The starting design is a nanobody set against a mostly helical face of a YCII-related domain-containing protein from Lentilactobacillus farraginis.

Target sequence: MFFFSLTYKKPISEVEKFLDKHNQYLDSFYQSGHFIFSGRKEPRIGGVILCKANSLKEAENIYHNDPFYKNKIADYNVIEFTPTKANALFKKII

Starting nanobody: EVQLVESGGGVVQPGGSLRLSCVASRIIVSENIFAWYRQTPGNQRDWLATILEEPGAVYADSVKGRFTVSRDNAKNTVYLQMNSLRPEDTALYYCRDISDGYWGQGTLVTVSS

Modelled complex:
């Protein structure tokens, strides 16, 4: 499992120009089953994405295709982890 | 402007095979993630498969084992190999670039006796 922590490198006005493309990117990976959930950081300095991928190389391929990454809107910090406990609703996903 | 052109659709008998092509321009197939979808009249587009960097591909349960995605980087083309076709596979098939959300025009596949 991979946790993506995004940090914006551009003003919010620039972020918003790519937000629709970013959301369509997220939807595609929800459909493929790679993304479990995502959300905006509080305060609005970036976002987070929980990604299920088979390797770090696959996870990197996935986030390198984010319009936010490609257009230098956000940097990614990636944490690989193994889930050891989960709520019953999430156990069949993780 | 990015363009995606699907081709290879046609009429085929149940159990038959087709290979669809998606030729991309102004986007590099080897550097982007692509997906295949299909749509029947009055319905939303259904996701079928996503092709990642080699060797990554993921399939919807409805097509797993029958459909295979691949690419030819020299031809800047993504493929969908469709085997063991069924009447319910009749649809308009689309290629999509995931990063920028571009759609092709679609290619029609009809599976009929």
């Amino acid at each position: 499992m991979f946790f993506f922590s995004l940090t914006y490198k551009k003003p919010i006005s620039e972020v918003e120009k790519f937000l629709d493309k970013h959301n369509q990117y997220l939807d595609s990976f929800y459909q493929s089953g790679h993304f479990i959930f995502s959300g905006r950081k509080e305060p609005r300095i970036g976002g987070v994405i929980l990604c299920k991928a088979n390797s770090l190389k696959e996870a990197e391929n996935i986030y390198h295709n984010d319009p936010f990454y490609k257009n230098k809107i956000a940097d990614y910090n990636v944490i690989e982890f193994t889930p050891t406990k989960a709520n019953a609703l999430f156990k069949k996903i993780i | 402007e990015v363009q995606l052109v699907e081709s290879g659709g046609g009429v085929v008998q149940p159990g038959g095979s087709l290979r669809l092509s998606c030729v991309a321009s102004r986007i590099i197939v080897s550097e982007n993630i692509f997906a295949w979808y299909r749509q029947t009249p009055g319905n939303q587009r259904d996701w079928l498969a996503t092709i990642l960097e080699e060797p990554g591909a993921v399939y919807a349960d409805s097509v797993k084992g029958r459909f295979t995605v691949s690419r030819d980087n020299a031809k800047n083309t993504v493929y969908l190999q469709m085997n063991s076709l069924r009447p319910e596979d009749t649809a308009l098939y689309y290629c999509r670039d995931i990063s920028d959300g571009y759609w092709g025009q679609g290619t029609l596949v009809t599976v009929s006796s």

Numbering runs sequentially along each chain, without an antibody scheme, and all mutations are in the nanobody. However plausible they look, the structures and binding effects here are predictions, not measurements.

In CDR1, Ile33 lies against the target's Phe29, Asn61 and Asn65, and Asn32 hydrogen-bonds to its Lys70. In CDR2, Leu52 meets target Phe29 and Glu58, Glu53 reaches Asn61, and Val58 rests on His34. From CDR3, Arg96 hydrogen-bonds to target Gln24 and Ser28, Ile98 covers Tyr25, Ser28 and Phe29, and Ser99 bonds to Asn65 and Lys70. Framework residues Tyr37 and Trp47 sit by the target's Gln31. This design is the first lead.

## Mutant 1

Asn32Thr, Val58Ile, Asp100Asn and Gly101Met together rank worse than the start. The mutant cannot be placed reliably, so its contacts are unknown. Shorter Thr32 may fail to reach the target's Lys70, and Asn100 removes a negative charge near its Lys21, but no one mutation can be blamed.

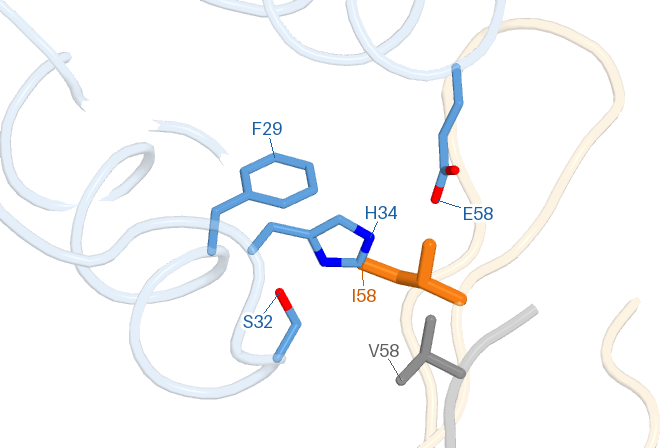
Val58Ile near target Phe29, Ser32, His34 and Glu58, with the old side chain gray, the new one orange and target residues blue. Each close-up shows one of several predicted models, with close polar atoms joined by dashes; the text goes by what most predictions agree on, which may be fewer bonds.

## Mutant 2

With Ile98Leu and Ser99Thr, the modelled interface deteriorates. Both look conservative, yet the pose becomes uncertain. Moving the branch point at 98 could upset the fit against target Tyr25, Ser28 and Phe29, while an extra methyl at 99 could disturb the hydrogen bonds to Asn65 and Lys70.

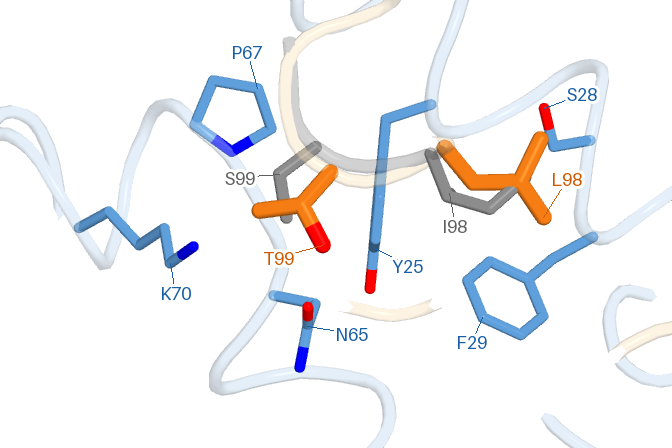
Ile98Leu and Ser99Thr laid onto the earlier pose, with target Tyr25, Ser28, Phe29, Asn65 and Lys70.

## Mutant 3

Val58Phe plus Arg96Asn gives a better predicted binder. Phe58 keeps the contact with target His34 and offers it a broad aromatic face. Asn96 gives up arginine's hydrogen bonds and only grazes target Ser28. Elsewhere, the nanobody's Asp100 gains a salt bridge to target Lys70, while Ile33 and Ser99 lose some hydrogen bonding. The larger ring is a plausible source of the gain, though it is not tested alone. This becomes the current lead.

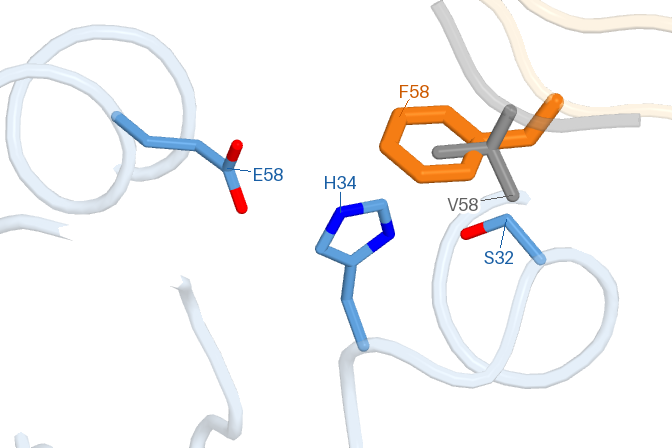
Val58Phe beside target Ser32, His34 and Glu58.

## Mutant 4

Ser99Asp alone ranks worse. In the current lead, Ser99 nestles against target Asn65 and hydrogen-bonds to it, whereas the mutant has no dependable pose. Aspartate is charged and cannot donate a side-chain hydrogen bond, so it may suit this particular arrangement poorly, even with the target's Lys70 nearby.

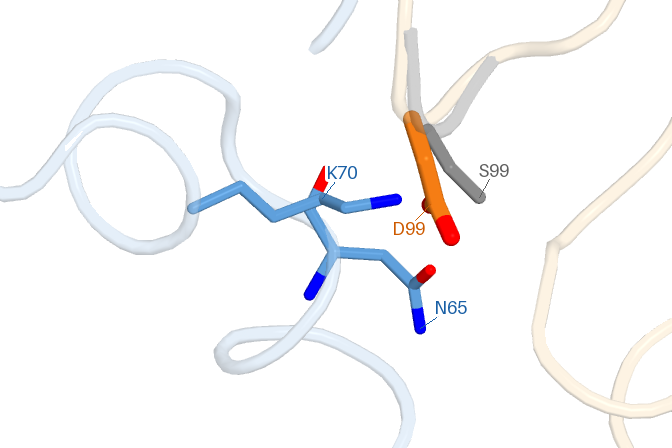
Ser99Asp laid onto the earlier pose, beside target Asn65 and Lys70.

## Mutant 5

Ile33Leu, Glu53Val, Glu54Gly and Ser99Asp arrive together, and the modelled interface improves greatly. The pose shifts. Asp99 now forms a salt bridge with target Lys70 and a backbone hydrogen bond to Gln24. Val53 bonds to target Asn65 through its backbone, Gly54 loses the old link to Asn61, and Leu33 makes only light contacts. The nanobody's Leu52 leaves target Glu58 for Asn61 and Asn65.

Removing the glutamates may ease repulsion from the target's Glu58, and glycine may let CDR2 settle differently. Credit cannot be divided, but Ser99Asp, unfavorable alone, is evidently tolerated in this setting. All four mutations enter the current lead.

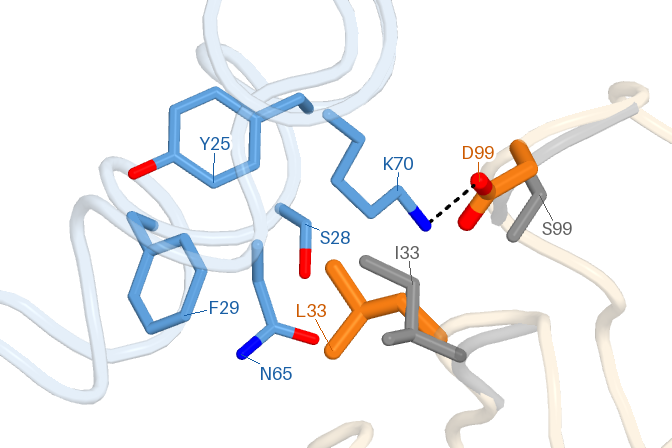
Ser99Asp and Ile33Leu, with the old binder laid onto the new pose, near target Tyr25, Ser28, Phe29, Asn65 and Lys70.

## Mutant 6

Phe58Arg makes a far poorer predicted binder. In the current lead, Phe58 fills a patch formed by target Phe29, His34, Glu58 and Ile62. Arginine might seem a good partner for that glutamate, but no convincing pose emerges. The patch probably needs nonpolar surface more than a complementary charge.

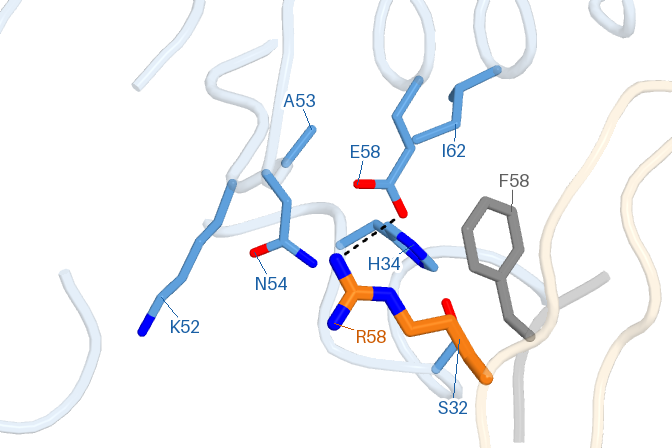
Phe58Arg among target Ser32, His34, Glu58 and Ile62.

## Mutant 7

The combination of Glu31Gln, Thr50Phe, Pro55Asn and Phe58Tyr ranks far worse. Phe50 spreads over target Ser28, Phe29, Ser32 and His34, while Tyr58 keeps His34 and Glu58 but loses Phe29 and Ile62. The nanobody's Gln31 lacks the backbone bond its glutamate made to target Lys70, and Asn55 makes no lasting contact. Perhaps the new ring at 50, or the added hydroxyl, keeps residue 58 from the greasiest part of its patch.

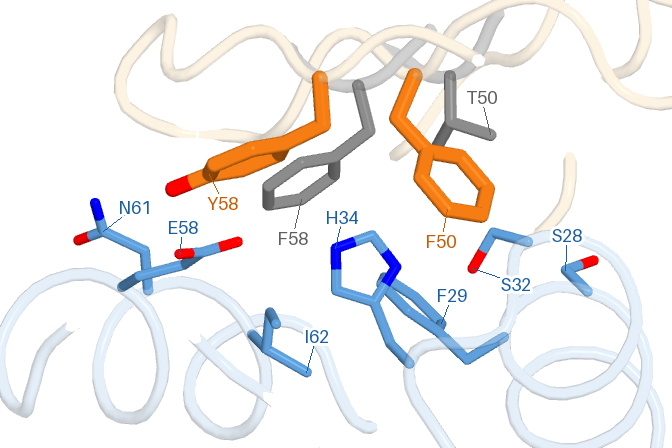
Phe58Tyr and Thr50Phe with target Ser28, Phe29, Ser32, His34, Glu58 and Ile62.

## Mutant 8

Under Leu33Thr, Leu52Trp, Ile98Asn and Asp100Glu, the modelled interface deteriorates sharply. No trustworthy placement remains. Tryptophan may be too large where Leu52 fits against target Phe29, Asn61 and Asn65, and positions 33 and 98 both turn polar. Glu100 keeps the charge that pairs with target Lys21 but changes its reach. Any of these could contribute.

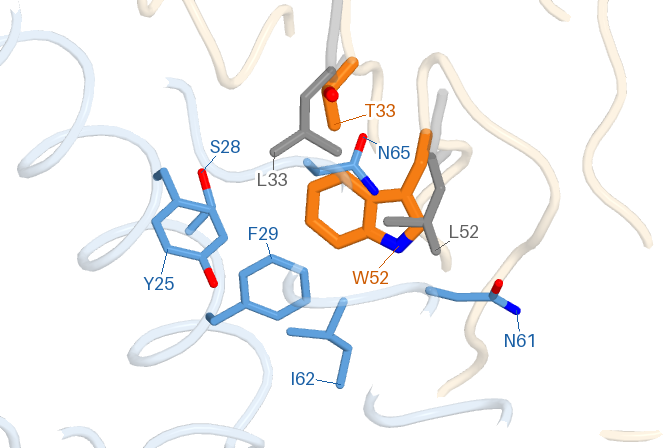
Leu52Trp and Leu33Thr near target Tyr25, Phe29, Asn61 and Asn65.

## Mutant 9

Asp99Leu by itself ranks better. The salt bridge to target Lys70 and the backbone bond to Gln24 disappear, and leucine settles against the target's Tyr25 and Pro67. The nanobody's Leu33 also closes in on target Asn65, although Leu52 loses Phe29. Covering the tyrosine and proline rings with a nonpolar side chain seems to be worth more than an ion pair that must compete with water. Leu99 joins the current lead.

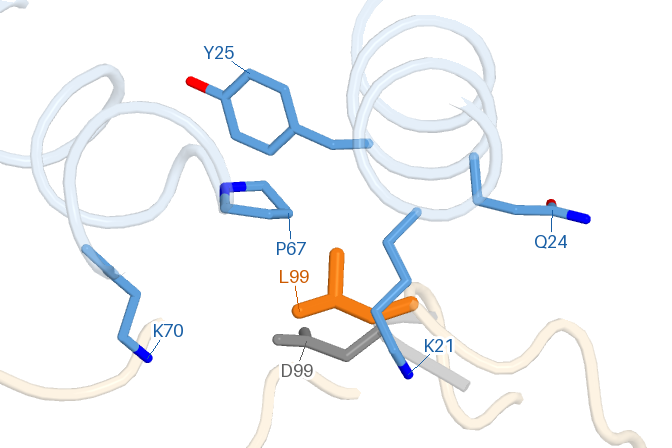
Asp99Leu with target Lys21, Gln24, Tyr25, Pro67 and Lys70.

## Mutant 10

Ile28Leu, Leu33Ile, Phe58Leu and Leu99Asp yield a poorer predicted binder. Nanobody position 28 stays off the interface, Ile33 still touches target Asn65, and Leu58 reaches the same partners as phenylalanine. The clearest change is that Asp99 abandons target Tyr25 and Pro67 for glancing contacts. That agrees with the previous mutant, though the smaller side chain at 58 may also cost something.

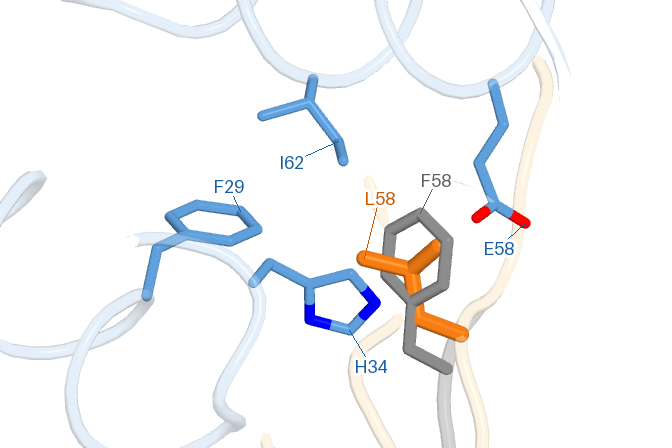
Phe58Leu against target Phe29, His34, Glu58 and Ile62.

## Mutant 11

Thr50Ser ranks worse than the current lead. Both residues merely brush target Ser28. Elsewhere, the nanobody's Tyr37 loses target Gln31 and Leu52 regains Phe29. These contacts do not really explain the result; threonine's branched side chain may help support the CDR2 strand.

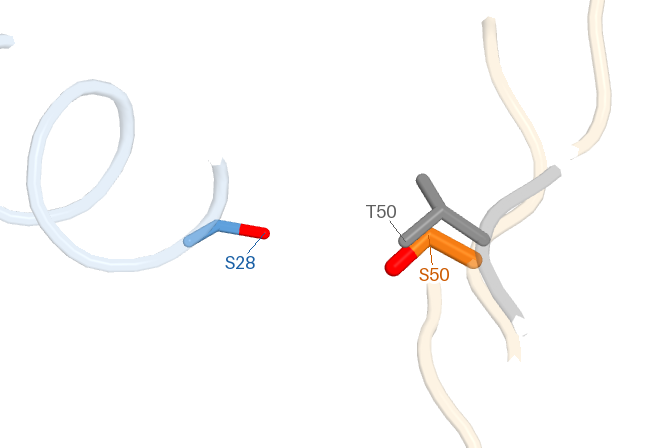
Thr50Ser beside target Ser28.

## Mutant 12

Pairing Ile98Met with Asp100Val produces a much poorer predicted binder, and its pose is unresolved. Valine cannot maintain Asp100's salt bridge to target Lys21, and flexible methionine replaces a compact side chain resting on target Ser28. The pair does not reveal what each costs.

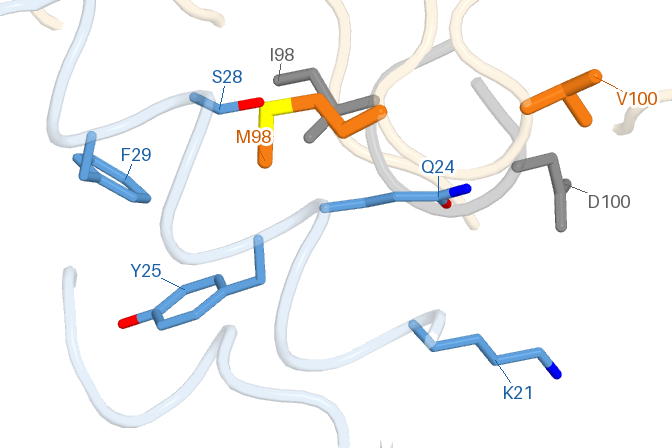
Ile98Met and Asp100Val near target Lys21, Gln24, Tyr25, Ser28 and Phe29.

## Mutant 13

The mutant carrying Ile98Leu and Gly101Lys ranks far worse. Again there is no reliable structure to inspect. Leucine alters the shape presented to target Ser28. Lysine, replacing a glycine that skims target Gln24, adds bulk and positive charge and may restrict the CDR3 backbone.

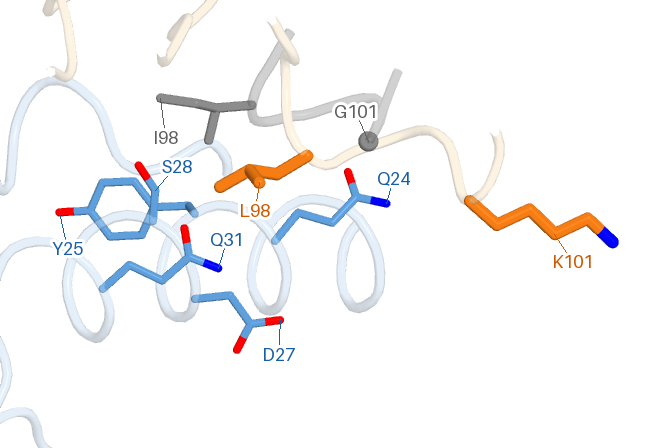
Ile98Leu and Gly101Lys by target Gln24, Tyr25, Asp27, Ser28 and Gln31.

## Mutant 14

With Leu52Ala, Val53Pro, Asp100Glu and Gly101Lys, the modelled interface deteriorates badly. The docking is uncertain, so explanations are tentative. Alanine removes most of the side chain lying against target Asn61 and Asn65. Proline has no backbone NH and constrains the loop where Val53 bonds to Asn65. The CDR3 mutations could also disturb the pairing with target Lys21.

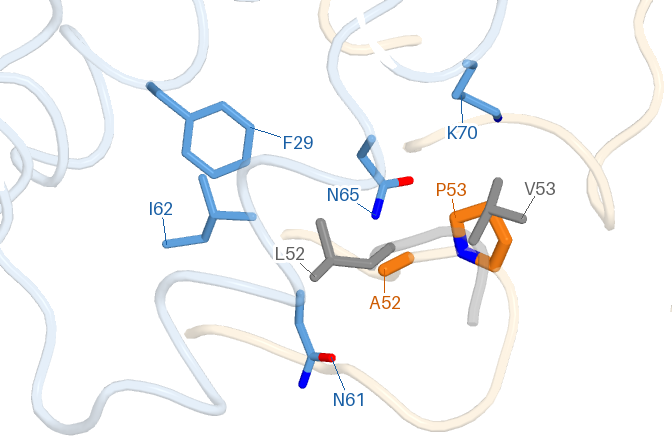
Leu52Ala and Val53Pro laid onto the earlier pose, with target Phe29, Asn61, Ile62, Asn65 and Lys70.

## Mutant 15

Leu52Ser with Ile98Ala is a far poorer predicted binder. Each trims away a hydrophobic side chain, one from target Asn61 and Asn65, the other from Ser28, and no clear pose survives. Those target residues are polar, but they probably still need a well-fitting surface opposite them.

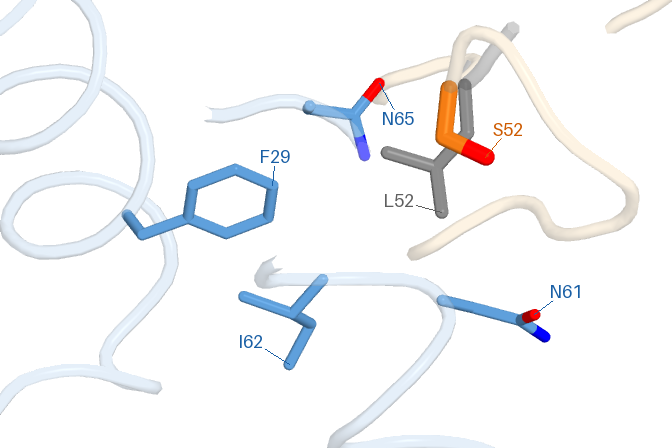
Leu52Ser near target Phe29, Asn61, Ile62 and Asn65.

## Mutant 16

Ile28Leu and Asn96Arg leave the ranking about the same. Leu28 stays clear of the target, while the restored Arg96 hydrogen-bonds to target Gln24. The nanobody's Glu31 and Tyr37 also gain hydrogen bonds, and Leu33 loses target Asn65. Extra polar contacts bring no net benefit here, perhaps because water serves those groups equally well. The current lead stays.

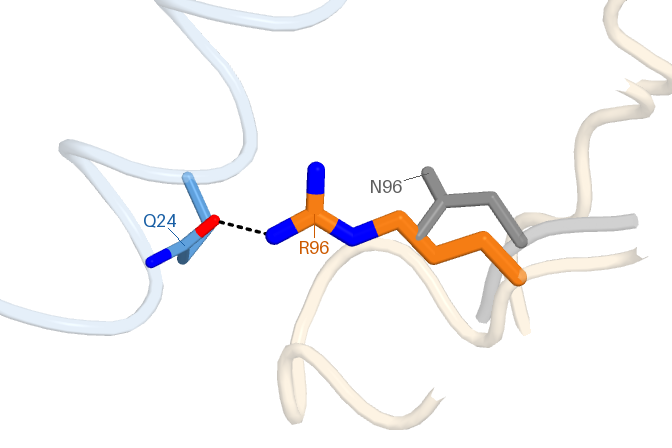
Asn96Arg beside target Gln24.

## Mutant 17

Thr50Tyr together with Val53His ranks much worse. Tyr50 leans on target Ser28 and Ser32 and hydrogen-bonds to the Ser28 backbone. His53 retains the backbone bond to target Asn65 and adds contact with Lys70. Meanwhile the nanobody's Leu33, Tyr37 and Ile98 lose their packing against target Asn65, Gln31 and Ser28, respectively. The larger residues may be propping the surfaces apart.

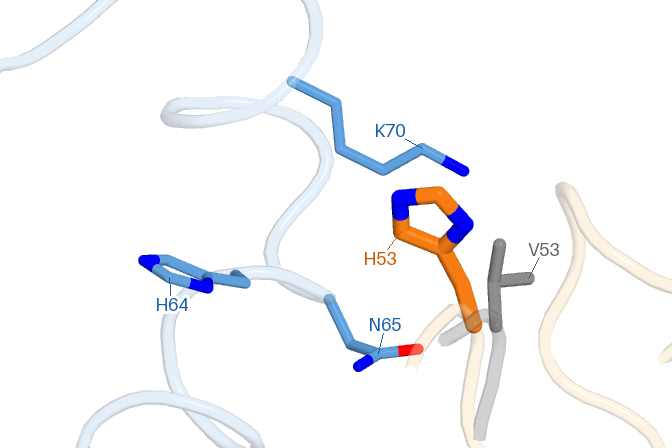
Val53His near target His64, Asn65 and Lys70.

## Mutant 18

Ile98Met on its own makes the modelled interface deteriorate severely. Met98 still touches target Ser28 and adds Phe29, so the contacts do not account for the drop. Isoleucine's rigid, beta-branched shape may hold CDR3 in place, which would fit the losses in every mutant that replaces it. This mutation could also explain much of the outcome for mutant 12.

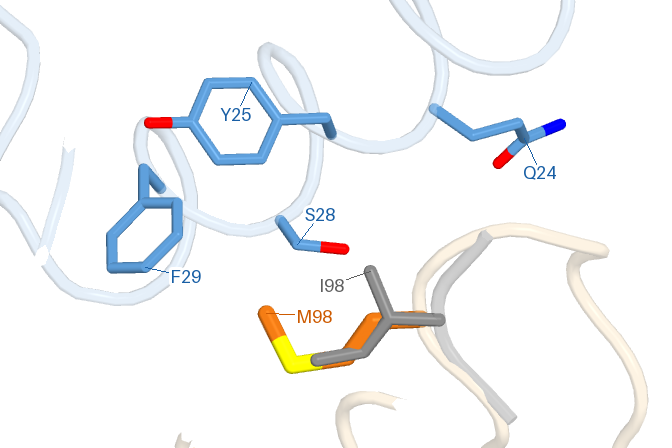
Ile98Met with target Gln24, Tyr25, Ser28 and Phe29.

## The resulting design

The best design overall is mutant 9, which ranks far better than the start and has a confidently predicted interface. It carries Ile33Leu, Glu53Val, Glu54Gly, Val58Phe, Arg96Asn and Ser99Leu.

Final nanobody: EVQLVESGGGVVQPGGSLRLSCVASRIIVSENLFAWYRQTPGNQRDWLATILVGPGAFYADSVKGRFTVSRDNAKNTVYLQMNSLRPEDTALYYCNDILDGYWGQGTLVTVSS

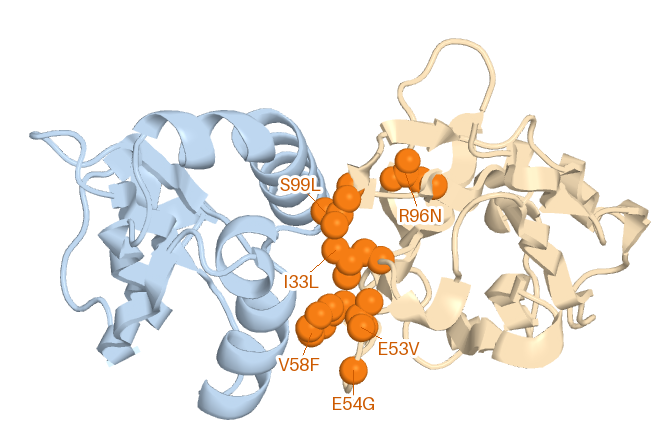
The final complex, with the target pale blue, the nanobody pale orange and side chains that differ from the start as orange spheres.

## What this target wants

The predictions favor well-fitted nonpolar side chains at three nanobody positions: phenylalanine at 58 for the target's Phe29, His34, Glu58 and Ile62; isoleucine at 98 over its Ser28; and leucine at 99 against its Tyr25 and Pro67. Each is supported by a single mutation.

With less direct evidence, they favor leucine at 52 beside target Asn61 and Asn65, a backbone at 53 free to bond to Asn65, and aspartate at 100 for Lys21. The nanobody's Leu33 adds contact with target Asn65, and its framework Tyr37 and Trp47 cover Gln31. Threonine is preferred at 50, while position 96 appears more forgiving.

In this pose, the predictions argue against charge at 58 or 99 and against even similar-looking replacements for Ile98. Aromatic rings at 50, large size changes at 52 and long side chains at 101 are also suspect, although they appear only alongside other mutations. Added contacts are not enough: the models favor those that leave the existing packing intact.